# Shaping a minibinder against ParE

A tryptophan on a strand of ParE marked one end of the binding site, which continued across neighbouring helices bearing both hydrophobic and charged side chains. The target was this plasmid stabilization system protein from Bacteroidota, and the binder was a helical miniprotein of 92 residues. All structures were computed, and whether binding rose or fell was a prediction that no experiment checked.

Target sequence: MAKEIIWTKRAISKFERIATYLEDHWSFNTAREFAIRTHQIIEIISEHPEIGTLEHAQNNIRGFKLTKHNRLFYRVSQKQIIILNLFDNRRNPSNKSF

Starting binder: QLSAEEQLKRLREEVDEFLEENADFLEEEEDEEFEKELEKGDPKAEKRRVVRFARFAKTLVRYLKGDSFDTKNFIAYLRRVFNELKEELENQ

Predicted complex (target, then binder):
């Protein structure tokens, strides 16, 4: 029943960079909360892909608010959940941050 | 039987070794090409998928505590998926 989780280059890089940024500029526990919460939500999404808000119907892209600081974007296919991107409003995001 | 702390240490070592052995696959194709090649069953794309999961596991493992009740569940999940993905690579 659970769909496979596929990480894109952009998403895995963002996951790593956000965790590192939070640890370095906030605290170890803040980074820990982000990492654990991300895992928990992705596990739920793998079983219940519909919990995210449909953001782009044509490409089957959904968004989910992980916390007040974080949003996750993913695409749903028949057997897979493709993790497209993550944001954290405490990190200074840039299109050139990879 | 290994403690949660020792299981976590071994998982971290396995993930680190896998990433070191496959460092070539840390150099990434663009996401559009990755998804297309993965749909085709391309062996290199399949390995990149496993490498990216290993990167996720490495980051998550950094924040787990060996004496936490939650740690055993996280270890079990990561080990199961990591082993399944590696087996898929070996069977190609």
């Amino acid at each position: 029943m659970a769909k496979e989780i596929i990480w894109t280059k952009r998403a895995i890089s963002k996951f790593e960079r956000i965790a590192t940024y939070l640890e370095d500029h906030w605290s170890f526990n803040t980074a820990r909360e982000f990492a654990i919460r991300t895992h928990q939500i992705i596990e739920i999404i793998s079983e219940h892909p519909e919990i995210g808000t449909l953001e782009h119907a044509q490409n089957n892209i959904r968004g989910f608010k992980l916390t007040k600081h974080n949003r996750l974007f993913y695409r749903v296919s028949q057997k897979q959940i493709i993790i497209l991107n993550l944001f954290d409003n405490r990190r200074n995001p840039s299109n050139k941050s990879f | 039987q290994l403690s949660a702390e020792e299981q976590l240490k071994r998982l971290r070592e396995e993930v680190d070794e896998f990433l070191e052995e496959n460092a070539d696959f840390l150099e990434e194709e663009e996401d559009e090409e990755f998804e297309k090649e993965l749909e085709k069953g391309d062996p290199k794309a399949e390995k990149r998928r496993v490498v990216r999961f290993a990167r996720f596991a490495k980051t998550l493992v950094r924040y787990l505590k060996g004496d936490s009740f939650d740690t055993k569940n996280f270890i079990a999940y990561l080990r199961r998926v990591f082993n399944e993905l590696k087996e898929e690579l070996e069977n190609q």

Binder helix 2 lay near target I6, T8, K9 and R75. Helix 3 ran from target E4 past W7 and F15 to F28 and R32, while helix 4 met target I36 and H39. Each mutant was built from the running best and compared with it. Edits always name binder residues.

## Mutant 1

F34->W/R52->I/F74->H was predicted to strengthen binding. On helix 2, the larger tryptophan kept the contact with target I6 and reached W7 and T8. On helix 3, isoleucine gave up arginine's hydrogen bond to the target W7 backbone and its T8 contact, but still packed against W7, K9 and I12. On helix 4, histidine traded contact with target I36 for a hydrogen bond to H39. Any of these could have helped, and all were carried forward in the new running best.

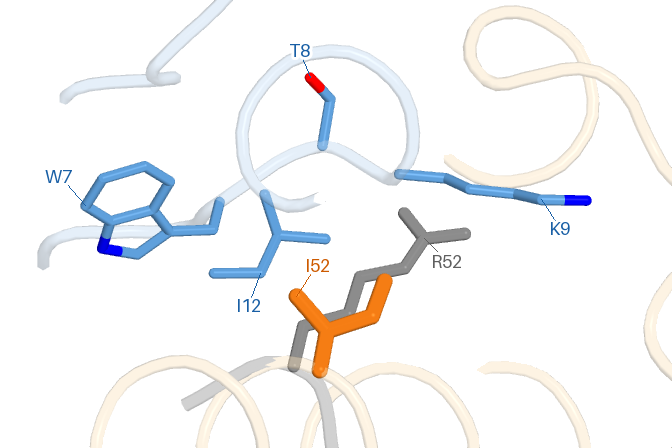
R52->I beside target W7, T8, K9 and I12, with the old side chain gray, the new one orange and the target residues blue. Here and below, any dashes link polar atoms that lie close in one sampled model; a bond that most other predictions lack is treated as absent in the text.

## Mutant 2

T59->F/Y63->L/K65->Y gave a large predicted loss. On helix 3, Y63 had lain against target A19, F28, A31, R32 and A35, hydrogen bonding to E23 and, through backbone, to R32. Leucine kept only the F28, A31 and R32 packing. Binder F59 reached beyond target F15 to E16 and A19, and Y65 in the following loop hydrogen bonded to target N29, but these additions apparently could not compensate.

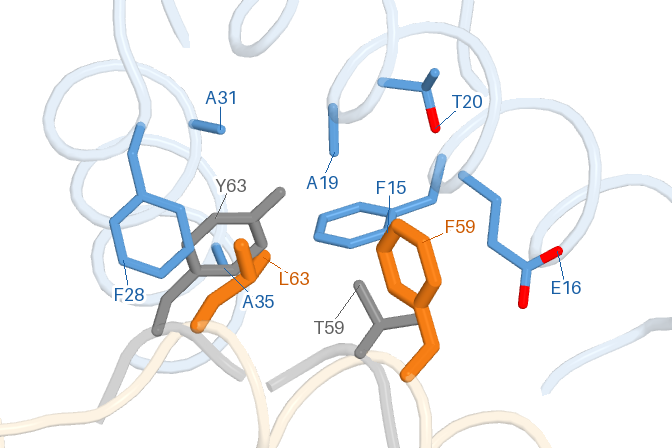
Y63->L and T59->F near target F15, E16, A19, F28, A31 and A35.

## Mutant 3

E32->F/R49->E/Y63->H ranked far lower. On helix 3, glutamate replaced the salt bridge from R49 to target E4 with a close pairing of negative charges, which probably repelled. Binder H63 still hydrogen bonded to target E23, but the smaller ring lost A19, A35 and the backbone bond to R32. Binder position 32, on helix 2, made no lasting contact before or after.

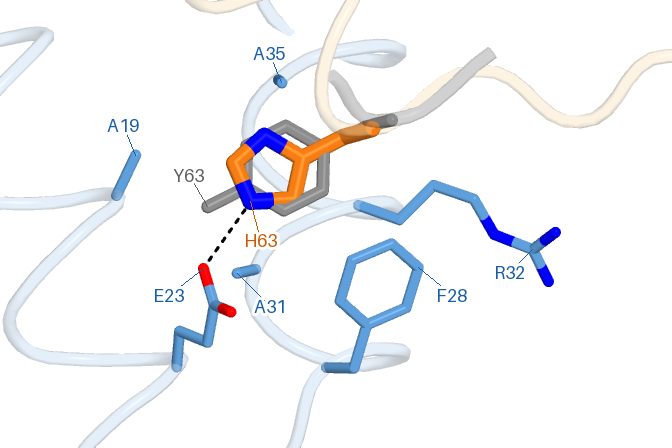
Y63->H among target A19, E23, F28, A31, R32 and A35.

## Mutant 4

R49->K/L60->F/D70->T/Y77->I was predicted to weaken binding. Lysine preserved the salt bridge to target E4, though not the packing against it. Binder F60, on helix 3, met target A35, I36 and H39 just as leucine had. On helix 4, I77 added target E43 to its H39 contact, and position 70 stayed clear of the target. Elsewhere, binder R48 left target K9 and binder L64 left I36. These modest shifts did not clearly explain the loss.

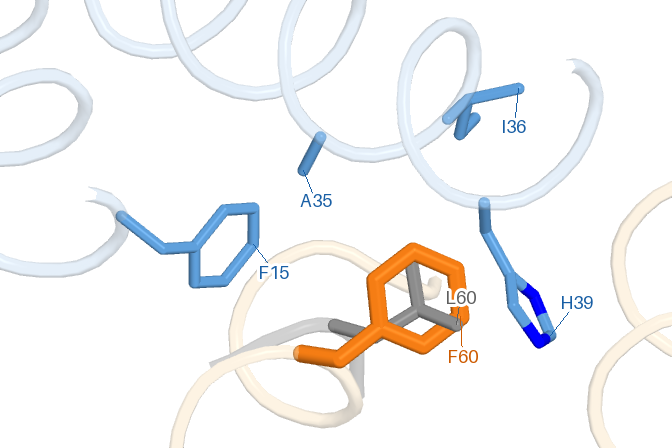
L60->F beside target F15, A35, I36 and H39.

## Mutant 5

For E27->S/R49->L/I52->V, the predicted loss was large. Leucine still packed against target I6 but had no charge with which to pair with E4. Valine, a carbon smaller than isoleucine, kept target W7 and I12 but lost K9. In the loop before helix 2, S27 only grazed target K9, where E27 had made a backbone hydrogen bond. A looser hold on both E4 and K9 was a plausible cause.

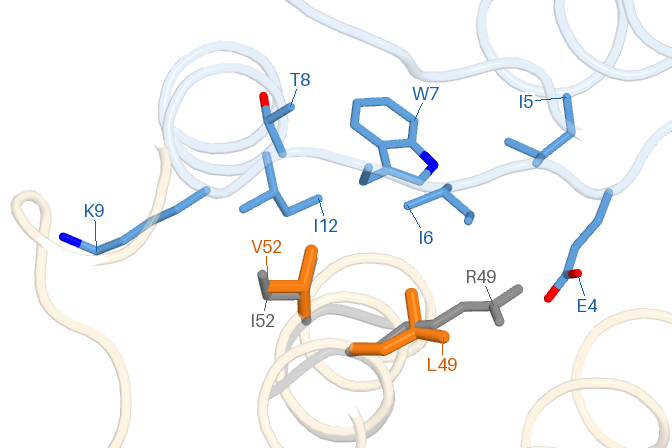
I52->V and R49->L along target E4, I6, W7, K9 and I12.

## Mutant 6

W34->I/R49->F/I52->E ranked much lower than the running best. Binder I34 touched only target I6, giving up W7 and T8. Phenylalanine covered target E4, I5 and I6 but could form no salt bridge. Glutamate at 52 lost target I12 and placed a charge against W7, where a hydrocarbon side chain had probably been better suited.

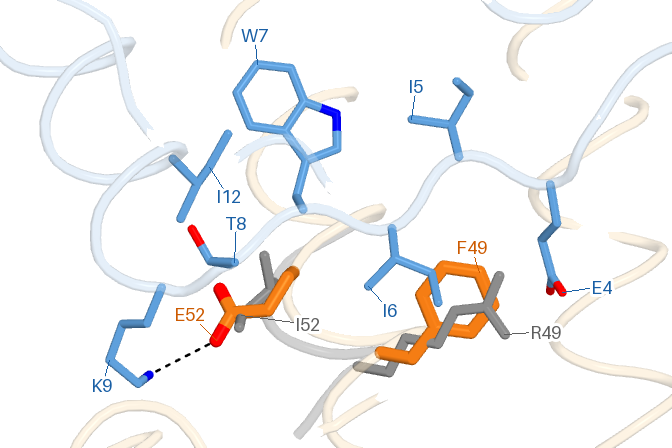
R49->F and I52->E near target E4, I5, I6, W7, K9 and I12.

## Mutant 7

E27->D/E35->D/I52->V/F56->L was predicted to weaken binding sharply. Midway along helix 3, F56 had spanned target W7, I12, F15 and H39, and leucine fell short of H39. On helix 2, the shorter D35 exchanged a salt bridge with target R75 for a backbone hydrogen bond. Binder V52 again lost target K9, and D27 lost its bond to that lysine, although loop neighbours made new ones. Every edit shrank a side chain, suggesting that reach mattered.

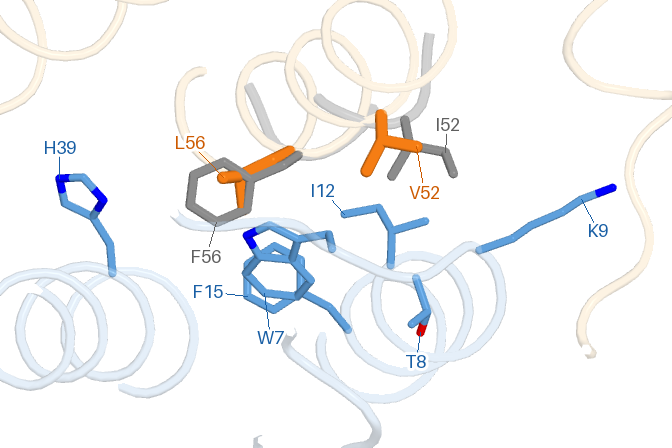
F56->L and I52->V beside target W7, K9, I12, F15 and H39.

## Mutant 8

D31->E/F56->Y/Y63->L brought a predicted loss. On helix 2, D31 had packed against target T8 and K9 and hydrogen bonded to the backbone of K9 and R10, whereas the longer glutamate held no stable contact. Tyrosine at 56 hydrogen bonded to target H39, but L63 again lost the bonds to target E23 and R32 along with some packing. The effect of the added hydroxyl could not be separated from those losses.

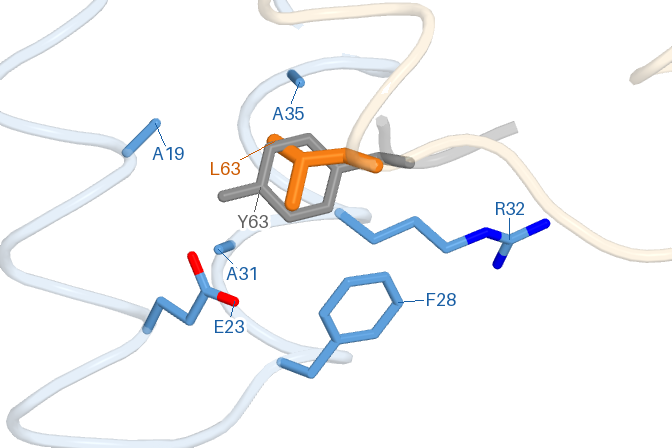
Y63->L among target A19, E23, F28, A31, R32 and A35.

## Mutant 9

A large predicted loss followed E32->M/F56->M/R62->L. Flexible methionine at 56 kept target W7 and I12 but lost F15 and H39, a likely cost of removing the broad ring. Late in helix 3, R62 had formed a salt bridge with target E23, while uncharged leucine merely brushed F28. Binder position 32 stayed outside the interface.

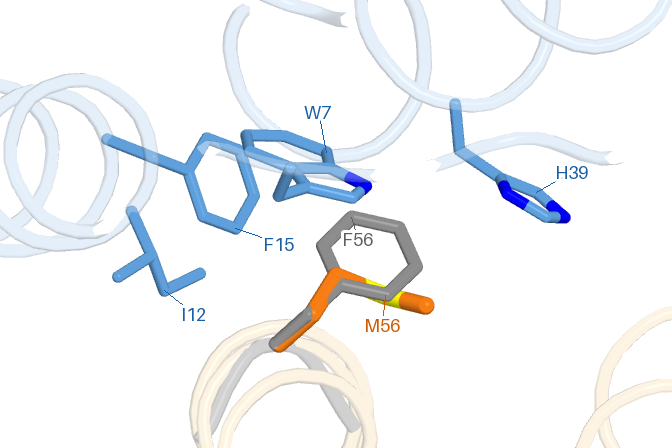
F56->M beside target W7, I12, F15 and H39.

## Mutant 10

W34->T/R49->Y/L60->I/Y63->F ranked far lower, and the binder shifted on the target. The small T34 scarcely reached target T8, Y49 lost target E4, and I60 lost target I36. Binder F63 kept most of the tyrosine's packing but, lacking a hydroxyl, could not bond to target E23. With the whole pose displaced, no single edit could be blamed.

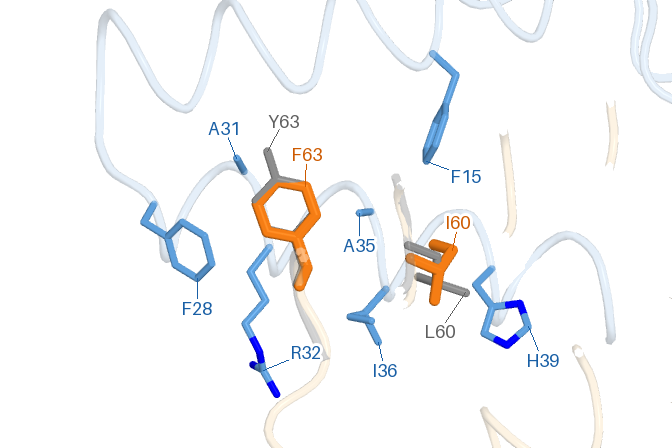
Y63->F and L60->I near target F28, A31, R32, A35, I36 and H39.

## Mutant 11

E32->Y/T59->W/Y63->E/H74->T produced a large predicted loss. No reliable binding pose emerged, so the new contacts were unknown. The edits removed the Y63 ring and the H74 side chain that had bonded to target H39. Tryptophan may also have crowded target F15, and glutamate may have been repelled by target E23, but both ideas were conjecture.

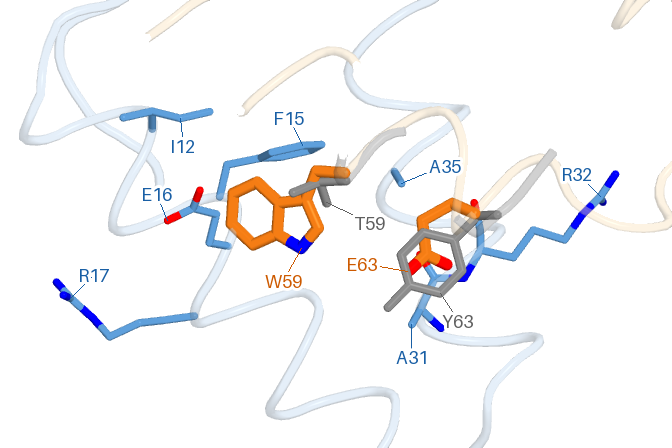
Y63->E and T59->W, laid onto the earlier design's pose, near target F15, E16, A31, R32 and A35.

## Mutant 12

E35->D/F56->L/R62->M/L64->I was predicted to weaken binding greatly. As before, binder D35 lost the salt bridge to target R75, and L56 missed target H39. Methionine at 62 had the length to graze target E23 but no charge to pair with it. In the loop after helix 3, I64 lost leucine's contact with target I36. The damage was probably spread across the site.

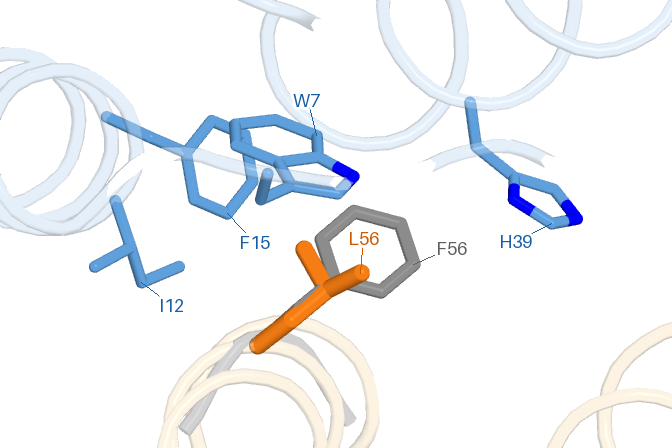
F56->L beside target W7, I12, F15 and H39.

## Mutant 13

With E32->Q/F56->M/Y63->I, the design ranked much lower. Binder M56 reached target F15 this time but still missed H39. Binder I63 touched target F28, R32 and A35 while losing A19, A31 and the tyrosine's hydrogen bonds. Since binder Q32 made no lasting contact, the removal of the aromatic rings was the likelier explanation.

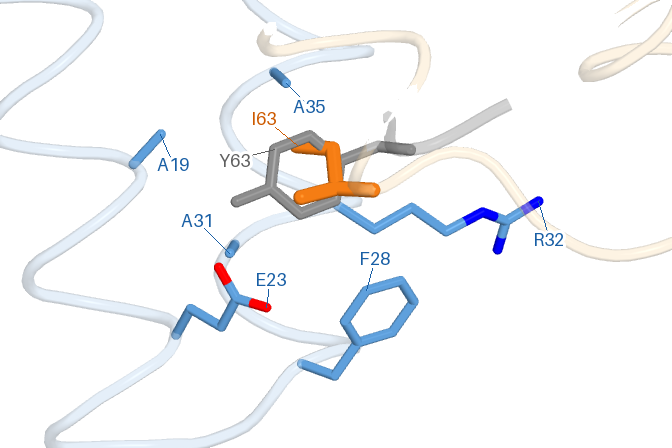
Y63->I among target A19, E23, F28, A31, R32 and A35.

## Mutant 14

D31->T/R48->Q/L60->Y/H74->S left predicted binding essentially unchanged. Binder T31 lost the aspartate's contacts with target T8, K9 and R10, Q48 on helix 3 lost target K9, and S74 gave up the hydrogen bond to target H39. Binder Y60 packed against target A35, I36 and H39, as leucine had. Either the lost contacts contributed little, or the larger ring and a new backbone bond from binder E28 to target K9 offset them. The running best was retained.

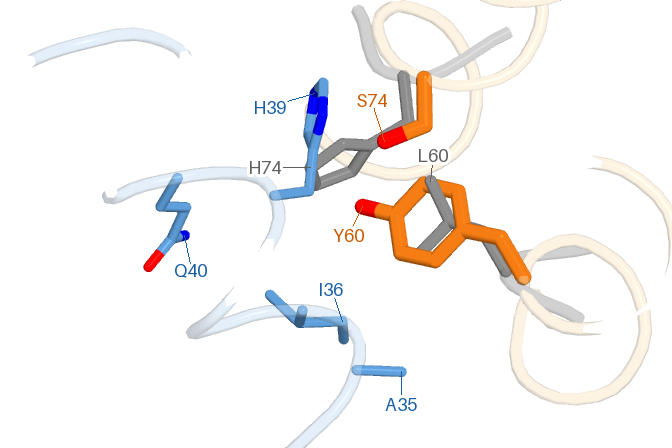
L60->Y and H74->S near target A35, I36, H39 and Q40.

## Mutant 15

E35->H/R48->E/I52->F ranked lower. Histidine lost the salt bridge to target R75, although binder E37 took it over. Glutamate at 48 made no stable contact, even with the oppositely charged target K9. Binder F52 added target T8 to the isoleucine's partners, while binder E27 lost its bond to K9 and D31 lost T8 and R10. The bulkier ring may have disturbed these neighbours.

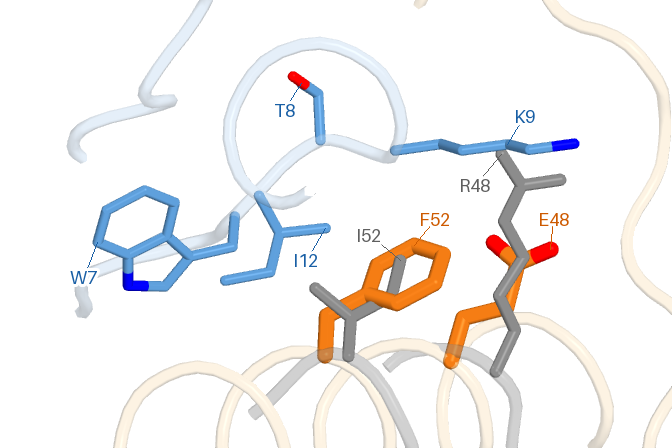
I52->F and R48->E beside target W7, T8, K9 and I12.

## Mutant 16

E35->L/F56->Y/T59->V/D70->Q gave a predicted gain. Leucine traded the salt bridge with target R75 for hydrophobic packing against I82. Binder Y56 kept the ring's contacts with target W7, I12, F15 and H39 and added a hydrogen bond to H39. Valine, shaped like threonine but nonpolar, packed against target F15 and E16, while Q70 only skimmed target Q40. Unlike in mutant 8, Y56 was accompanied by intact D31 and Y63, which may explain the different result. No edit was isolated, and all were carried forward.

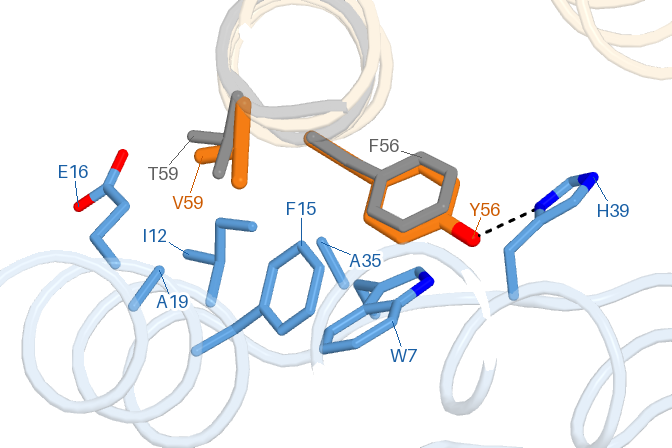
F56->Y and T59->V near target W7, I12, F15, E16 and H39.

## The final design

Mutant 16 was the best design overall, with a confidently modelled interface and a predicted gain over the start. It carried F34->W/E35->L/R52->I/F56->Y/T59->V/D70->Q/F74->H.

Final binder: QLSAEEQLKRLREEVDEFLEENADFLEEEEDEEWLKELEKGDPKAEKRRVVIFARYAKVLVRYLKGDSFQTKNHIAYLRRVFNELKEELENQ

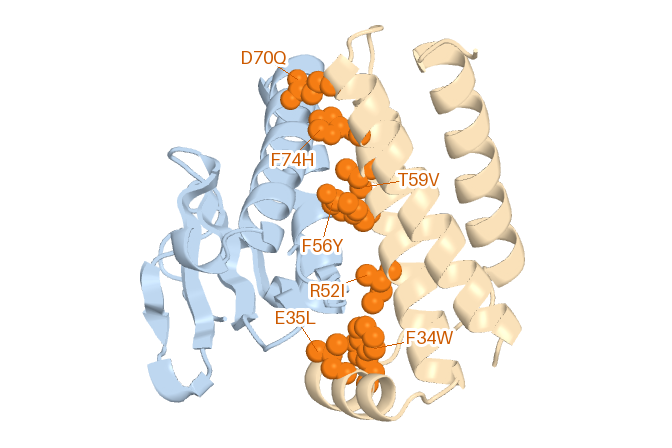
The final complex, with the target pale blue, the binder pale orange and the side chains that differ from the start as orange spheres.

## What the predictions favored

Binder helix 3 carried most of the interface. The predictions favored an aromatic ring at 56, with tyrosine able to span target W7, I12 and F15 and bond to H39. They favored tyrosine at 63, packed against target F28, A31, R32 and A35 and bonded to E23. Arginines at binder 49 and 62 supplied salt bridges to target E4 and E23, and the unedited R55 paired with E16. Isoleucine suited binder 52, beside target W7 and I12, and a compact side chain suited 59, against target F15.

The edges appeared more forgiving. Binder 35 could exchange its salt bridge for leucine packing against target I82, and positions 31, 48, 60 and 74 tolerated a joint change. W34 came with a gain, but its contacts were not among those of the final model.

The predictions disfavored nonaromatic residues at 56, any tested replacement of Y63, R49 or R62, large rings at 59, and an acid facing target E4. Because every mutant combined edits, these preferences were inferences from recurring patterns.